Engineer: The target is a MoaD/ThiS family protein from an unclassified Streptomyces.

Target sequence: MYRVTIIRKGQPADRRTATTGGDLRNIVYDVIRAEGSEITDSDHSGLIRLIGNARSMADVDGFAALEFGDTAITIRSHIA

Starting nanobody, numbered sequentially along the chain: QVQLQESGGGLVQPGGSLRLSCAASGSSISGYTVGWYRQAPGKQREPVAISLSIGRADYAEPVKGRFTISRDNAQNKVYLQMNSLKPEDTAVYYCWLYDPKRFTSSWGQGTQVTVSS

Here is the predicted structure of the unmutated complex.
Amino acid sequence: MYRVTIIRKGQPADRRTATTGGDLRNIVYDVIRAEGSEITDSDHSGLIRLIGNARSMADVDGFAALEFGDTAITIRSHIA
Amino acid sequence: QVQLQESGGGLVQPGGSLRLSCAASGSSISGYTVGWYRQAPGKQREPVAISLSIGRADYAEPVKGRFTISRDNAQNKVYLQMNSLKPEDTAVYYCWLYDPKRFTSSWGQGTQVTVSS
Repeated sequence: MYRVTIIRKGQPADRRTATTGGDLRNIVYDVIRAEGSEITDSDHSGLIRLIGNARSMADVDGFAALEFGDTAITIRSHIA
Repeated sequence: QVQLQESGGGLVQPGGSLRLSCAASGSSISGYTVGWYRQAPGKQREPVAISLSIGRADYAEPVKGRFTISRDNAQNKVYLQMNSLKPEDTAVYYCWLYDPKRFTSSWGQGTQVTVSS
């Protein structure tokens, strides 16, 4: 299980929970789309890789972040 | 290669305060996420306080309202003000620098914080 926090400049933190890698991926995609960014087919491969790397780091270190312009998505793992 | 050196750890009574410092060298901390982890004996290293490159702070629930992270990009330093310390805050505290583009971390050597009567 992951605690996911979406941090936008000038806005309150938006907190969510992800139980799977798929949930995490969906949250990241929603954030990118909400910022008006287009996601091309070539973007999908790179983004899946970025999310996977962030998930792996969160699993090992307990924390990771993805940064898109002025927005950050933080990922905290809840390992017993 | 970034090098991180912590200082300010020590022995303090419950309810006391400490200020940890981390001096970075080899690269500017500007544009990086920086923060503090801690590891208590027999436990996994856990994130405590994070200063995001976008200028926001993120705290673990047990320390919210008691700990404050700050950074000084011009002096290349990161600080952790720890107030209302409890015995469960006893741990080795590590300074941490994170490159969100490469998903790589740099770690300090750690500084011991002991909260005991």

Analyst: Every structure and binding outcome discussed here is a computational prediction, not a measurement.

Engineer: The first round makes T33H+A57F, in the binder's CDR1 and CDR2. What happens?

Analyst: The modelled interaction gets stronger. Binder Thr33 hydrogen-bonds to target Glu67, whereas His33 rests against it. Binder Ala57 has no steady contact, and Phe57 only grazes target Ile7. Nearby contacts shift too, with binder Ile54 leaving target Ile7 and Asp70 for Glu67. Neither substitution can take the credit alone, and both enter the running best.

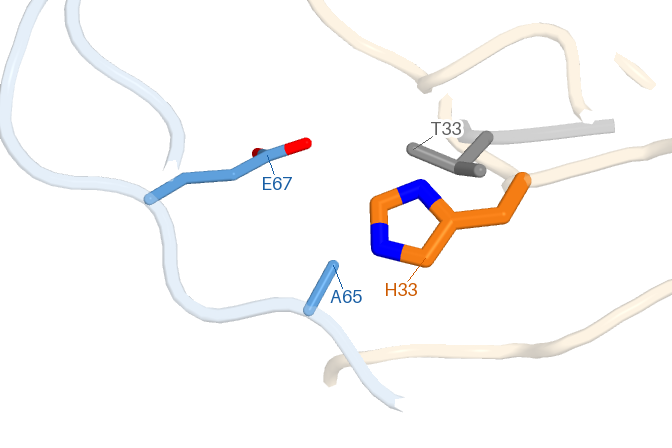
T33H beside target Ala65 and Glu67, with the old side chain gray, the new one orange and target residues blue. Here and below, any dashes link polar atoms that lie close in one sampled model; some don't hold up in repeat predictions, and the text doesn't count them.

Engineer: What does R56L do in CDR2?

Analyst: It strengthens the modelled interaction and is kept. Binder Arg56 lies against target Ile7 and Lys9 and hydrogen-bonds to the Asp70 backbone. Leucine gives up that bond, keeps the other contacts and adds target Ala72, while the backbone of binder Ile54 gains a hydrogen bond to target Glu67. Leucine probably suits the nonpolar Ile7 and Ala72, and it removes a positive charge beside Lys9.

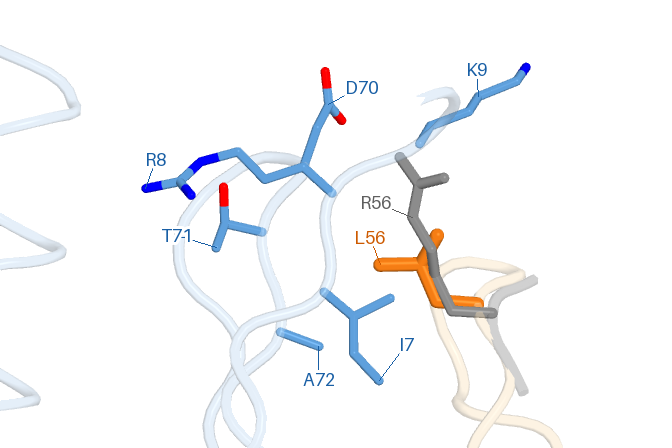
R56L with target Ile7, Lys9, Asp70 and Ala72.

Engineer: And H33S, back in CDR1?

Analyst: The modelled interaction gets weaker, so His33 stays. Its ring covers target Ala65 and Glu67, on a strand, while serine hardly reaches Glu67. The backbone bond from binder Ile54 to that glutamate also disappears. Serine seems too small to fill the space.

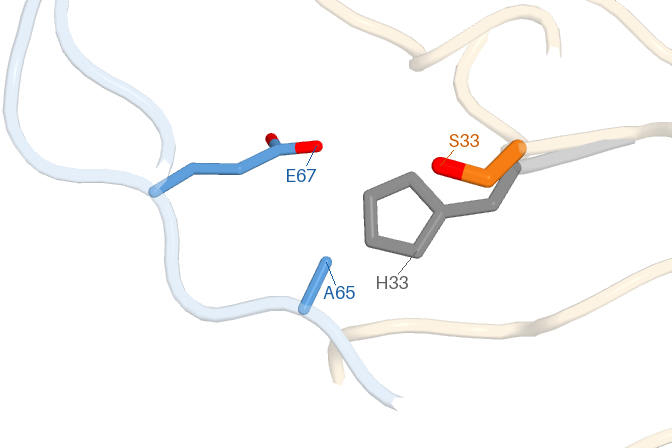
H33S with target Ala65 and Glu67.

Engineer: How does L56E fare?

Analyst: The modelled interaction becomes much weaker. Binder Leu56 sits against target Ile7, Lys9 and Ala72, but with glutamate the binder cannot be placed reliably, so there are no new contacts to read. Although pairing with Lys9 might look attractive, the likely problem is putting a charge on a largely nonpolar patch.

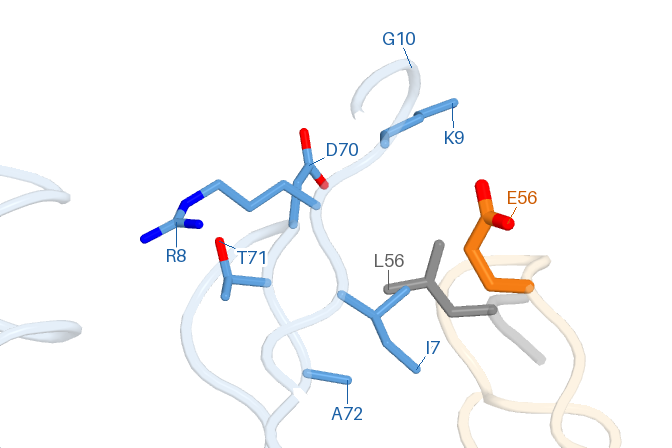
L56E with target Ile7, Arg8, Lys9, Asp70 and Ala72.

Engineer: What about D58G, also in CDR2?

Analyst: That weakens the modelled interaction greatly. Binder Asp58 touches target Phe63 and Thr74, hydrogen-bonds to Thr74 and forms a salt bridge with Arg76. The glycine variant has no dependable binding arrangement. Having no side chain, glycine presumably removes a polar anchor, and it may loosen the backbone as well.

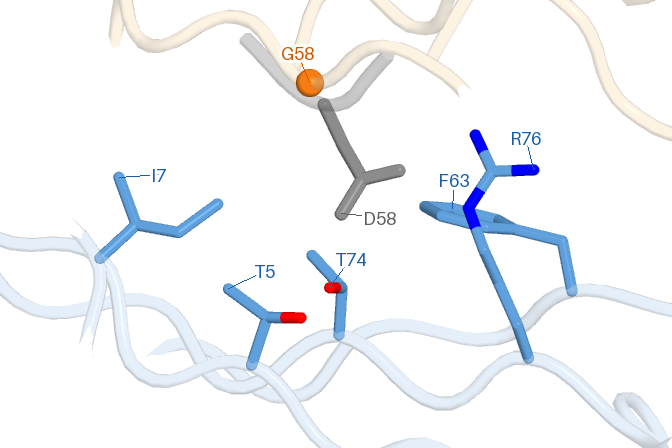
D58G laid onto the earlier design's pose, with target Phe63, Thr74 and Arg76.

Engineer: What comes of I54V in the same loop?

Analyst: A weaker modelled interaction, so Ile54 remains. It touches target Glu67 and Asp70 and bonds to Glu67 through its backbone. Valine, one carbon smaller, still touches Glu67 but loses both the bond and the Asp70 contact. A new hydrogen bond from binder Trp96 to target Asp61 does not make up the difference. Isoleucine's extra reach may help seat the loop.

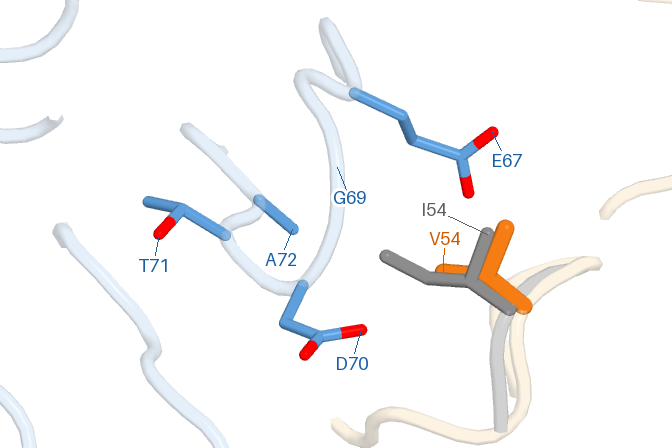
I54V with target Glu67, Asp70 and Ala72.

Engineer: Moving to CDR3, how does S105L do?

Analyst: The modelled interaction is far weaker. Binder Ser105 hydrogen-bonds to Asp61 on a target helix, and with leucine the prediction settles on no trustworthy complex. Leucine has no hydroxyl to offer, and its nonpolar bulk is probably a poor neighbor for the carboxylate. Ser105 stays.

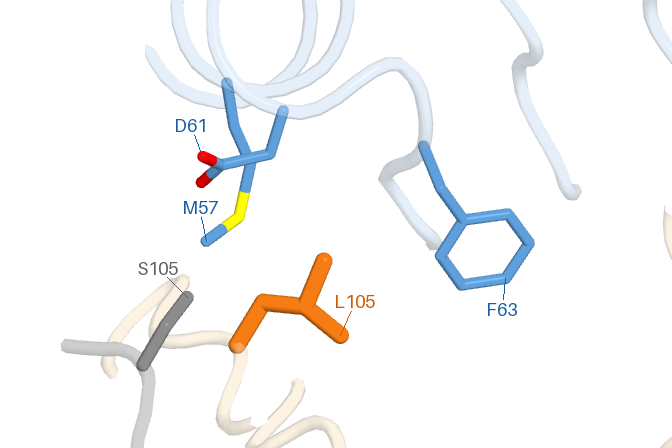
S105L with target Met57, Asp61 and Phe63.

Engineer: What if position 56 becomes aromatic, with L56F?

Analyst: The modelled interaction weakens sharply. Where leucine meets target Ile7, Lys9 and Ala72, phenylalanine meets only Ile7. More distant hydrogen bonds go too, from the binder's Pro47 backbone to target Arg76 and from binder Ser105 to target Asp61. This suggests that the ring fits poorly and shifts the binder, so being hydrophobic is not enough here.

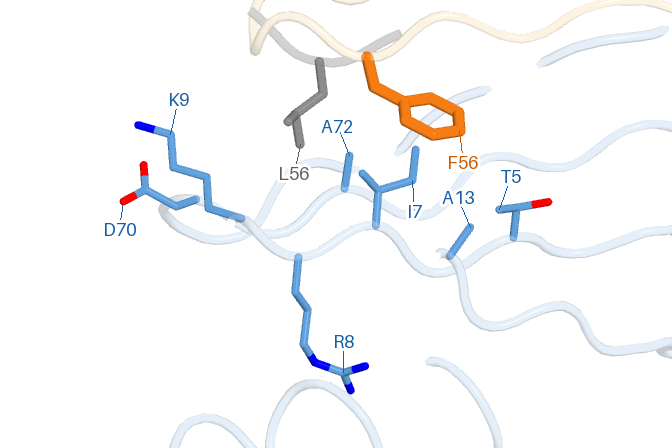
L56F with target Ile7, Lys9 and Ala72.

Engineer: And the CDR2 pair S53T+L56E?

Analyst: Together they weaken the modelled interaction, and neither is kept. Binder Ser53 bonds to target Glu67 through both side chain and backbone, while threonine retains only the side-chain bond. Binder Glu56 touches target Ile7 but loses Lys9 and Ala72. The setback is milder than with L56E alone, for reasons the contacts do not make clear.

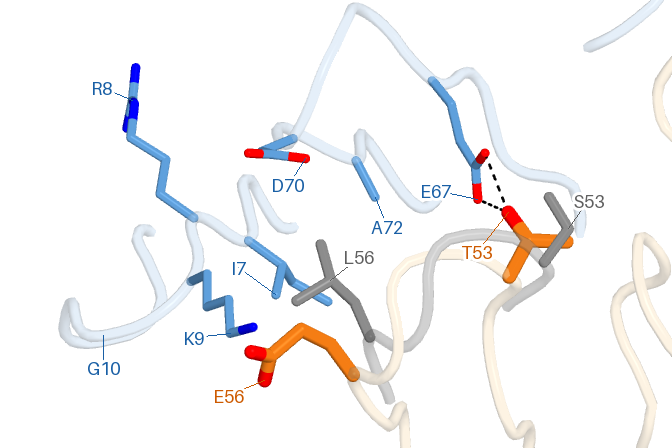
S53T+L56E with target Ile7, Lys9, Glu67 and Ala72.

Engineer: How does H33F compare with the running best?

Analyst: The modelled interaction is essentially unchanged, and His33 is retained. Phenylalanine covers target Ala65 and Glu67 as histidine does. Elsewhere, binder Trp96 gains target Met57 and binder Leu56 loses target Ala72. Taken with the serine result, this suggests that a ring's bulk matters more here than histidine's polarity.

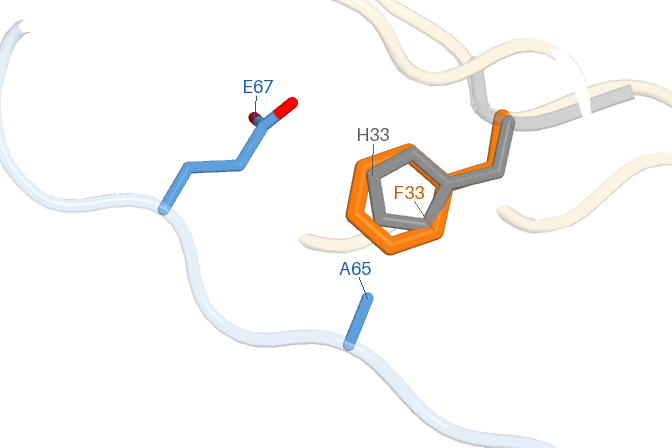
H33F with target Ala65 and Glu67.

Engineer: What does W96N do in CDR3?

Analyst: The modelled interaction gets stronger, and Asn96 joins the running best. Binder Trp96 leans on target Phe63, whereas asparagine makes no lasting target contact. Binder Tyr37 and Tyr98 now reach Phe63 instead, although Tyr37 loses its bond to the target's Asp61 backbone and binder Ser53 loses its backbone bond to target Glu67. Removing the large indole may let its neighbors settle around Phe63.

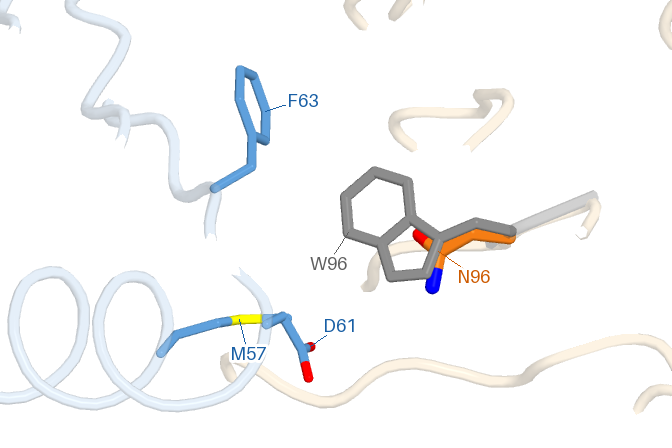
W96N with target Met57, Asp61 and Phe63.

Engineer: What is the effect of D58K?

Analyst: A much weaker modelled interaction. Binder Asp58 still bonds to target Thr74 and pairs with Arg76 in the running best, while the lysine variant finds no reliable placement. Lysine would bring a positive charge toward that arginine. Since glycine also fares badly, losing the carboxylate may be damaging enough even without repulsion.

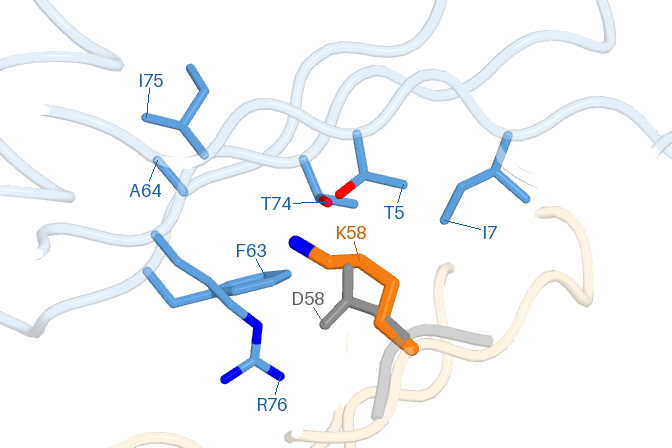
D58K laid onto the earlier design's pose, with target Phe63, Thr74 and Arg76.

Engineer: How about S53R+Y59K, both in CDR2?

Analyst: The modelled interaction weakens greatly, so both are dropped. Beforehand, binder Ser53 hydrogen-bonds to target Glu67, and binder Tyr59 just brushes target Arg15 and Arg76. Afterward, the binder's position is too uncertain to describe. Arginine might crowd the serine's site, or lysine might be repelled by the target arginines, but this round cannot separate them.

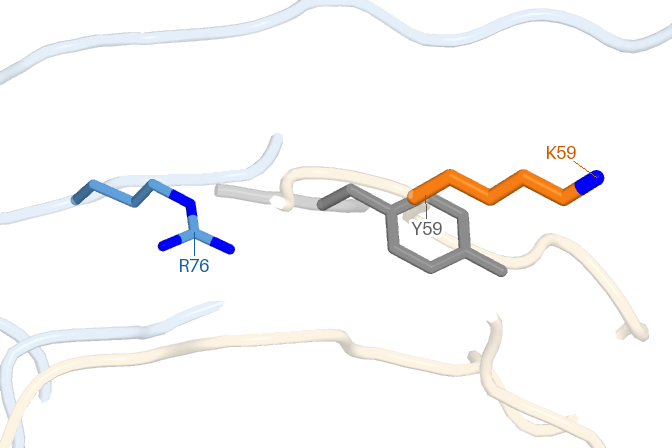
Y59K laid onto the earlier design's pose, with target Arg76.

Engineer: What happens with F57L+S105T, spanning CDR2 and CDR3?

Analyst: The modelled interaction comes out weaker, leaving the running best as it is. Binder position 57 only skims target Ile7 with either residue. At binder position 105, threonine exchanges serine's hydrogen bond to target Asp61 for contact with Met57. That lost bond is a plausible cause and agrees with S105L, though F57L may contribute.

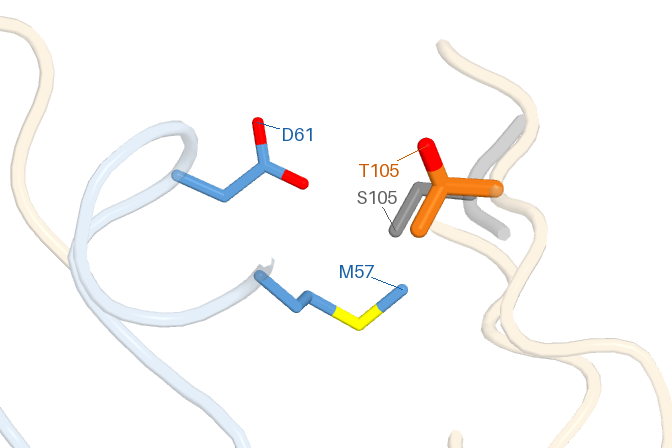
S105T with target Met57 and Asp61.

Engineer: And Y59K by itself?

Analyst: It makes the modelled interaction far weaker. Binder Tyr59 lightly touches target Arg15 and Arg76, and lysine keeps only a faint contact with Arg76. Binder Ile54 also loses its backbone bond to target Glu67. These changes hardly explain so large an effect, though charge repulsion is possible. Y59K is harmful without S53R, whose own effect remains unknown.

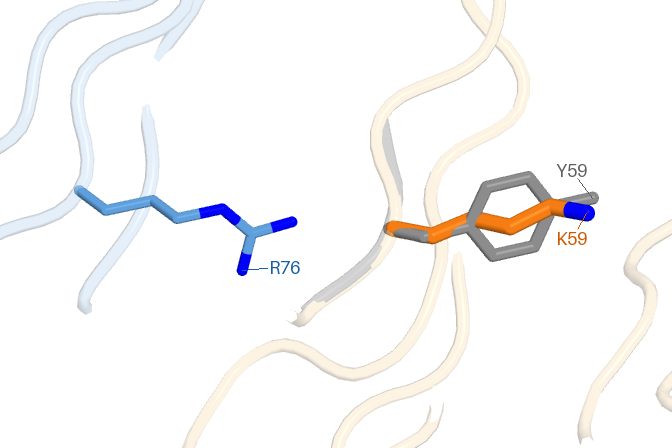
Y59K with target Arg76.

Engineer: What does Y98I do in CDR3?

Analyst: It gives a stronger modelled interaction and is carried forward. Binder Tyr98 contacts target Met57, Phe63 and Ala64 and hydrogen-bonds to the Ala65 backbone. Isoleucine keeps only Met57 and Phe63, but binder His33 regains target Ala65, and binder Ser53 recovers its backbone bond to target Glu67. A compact hydrophobic side chain may serve this patch while letting the other loops sit closer.

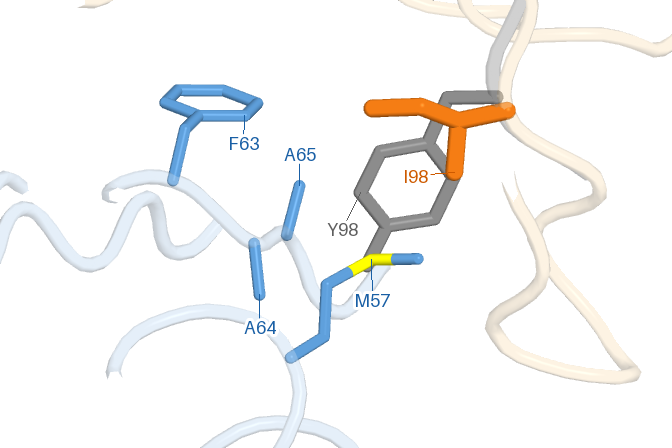
Y98I with target Met57, Phe63, Ala64 and Ala65.

Engineer: How does D58G fare on this running best?

Analyst: The modelled interaction is again much weaker, and Asp58 stays. Aspartate holds target Thr74 and Arg76 and touches Phe63, whereas glycine yields no convincing complex. The CDR3 substitutions apparently do nothing to make this anchor dispensable.

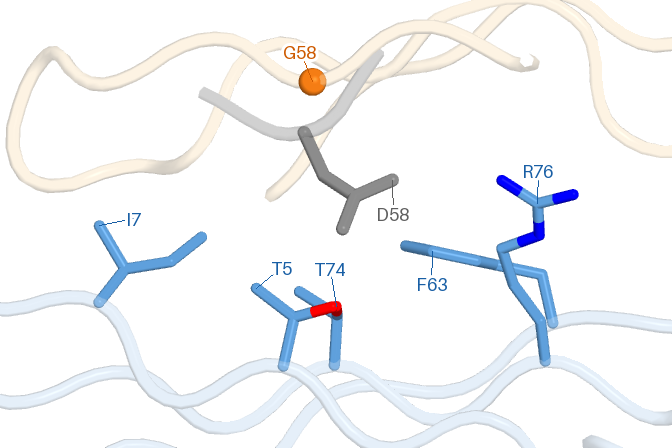
D58G with target Phe63, Thr74 and Arg76.

Engineer: Which design is best overall?

Analyst: The one carrying T33H+R56L+A57F+W96N+Y98I. Its modelled interaction is far stronger than the starting design's, and its interface is predicted with confidence.

Final sequence: QVQLQESGGGLVQPGGSLRLSCAASGSSISGYHVGWYRQAPGKQREPVAISLSIGLFDYAEPVKGRFTISRDNAQNKVYLQMNSLKPEDTAVYYCNLIDPKRFTSSWGQGTQVTVSS

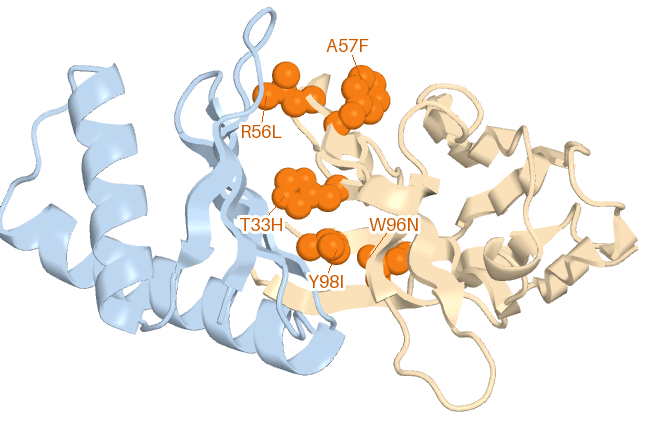
The whole final complex, with the target pale blue, the binder pale orange and side chains that differ from the start as orange spheres.

Engineer: So what does this target want from a binder?

Analyst: The predictions favor nonpolar contact around target Phe63, supported by specific polar bonds. Binder Tyr37, Pro47, Ile50, Leu52 and Ile98 surround that ring, and binder Phe103 lies along the target helix from Leu50 to Met57, though of these only position 98 is varied. Isoleucine there is favored over tyrosine, as is asparagine over tryptophan at 96, so less bulk can help even at the cost of direct contacts.

For polar bonds, the predictions favor binder Asp58 facing target Thr74 and Arg76, binder Ser53 and the Ile54 backbone holding target Glu67, and binder Ser105 meeting target Asp61. For shape, they prefer a ring at binder position 33, isoleucine over valine at 54, and leucine at 56 against target Ile7 and Lys9.

On the binder, they disfavor glycine or lysine at 58, lysine in place of Tyr59, a charged residue or phenylalanine at 56, serine at 33 and leucine at 105.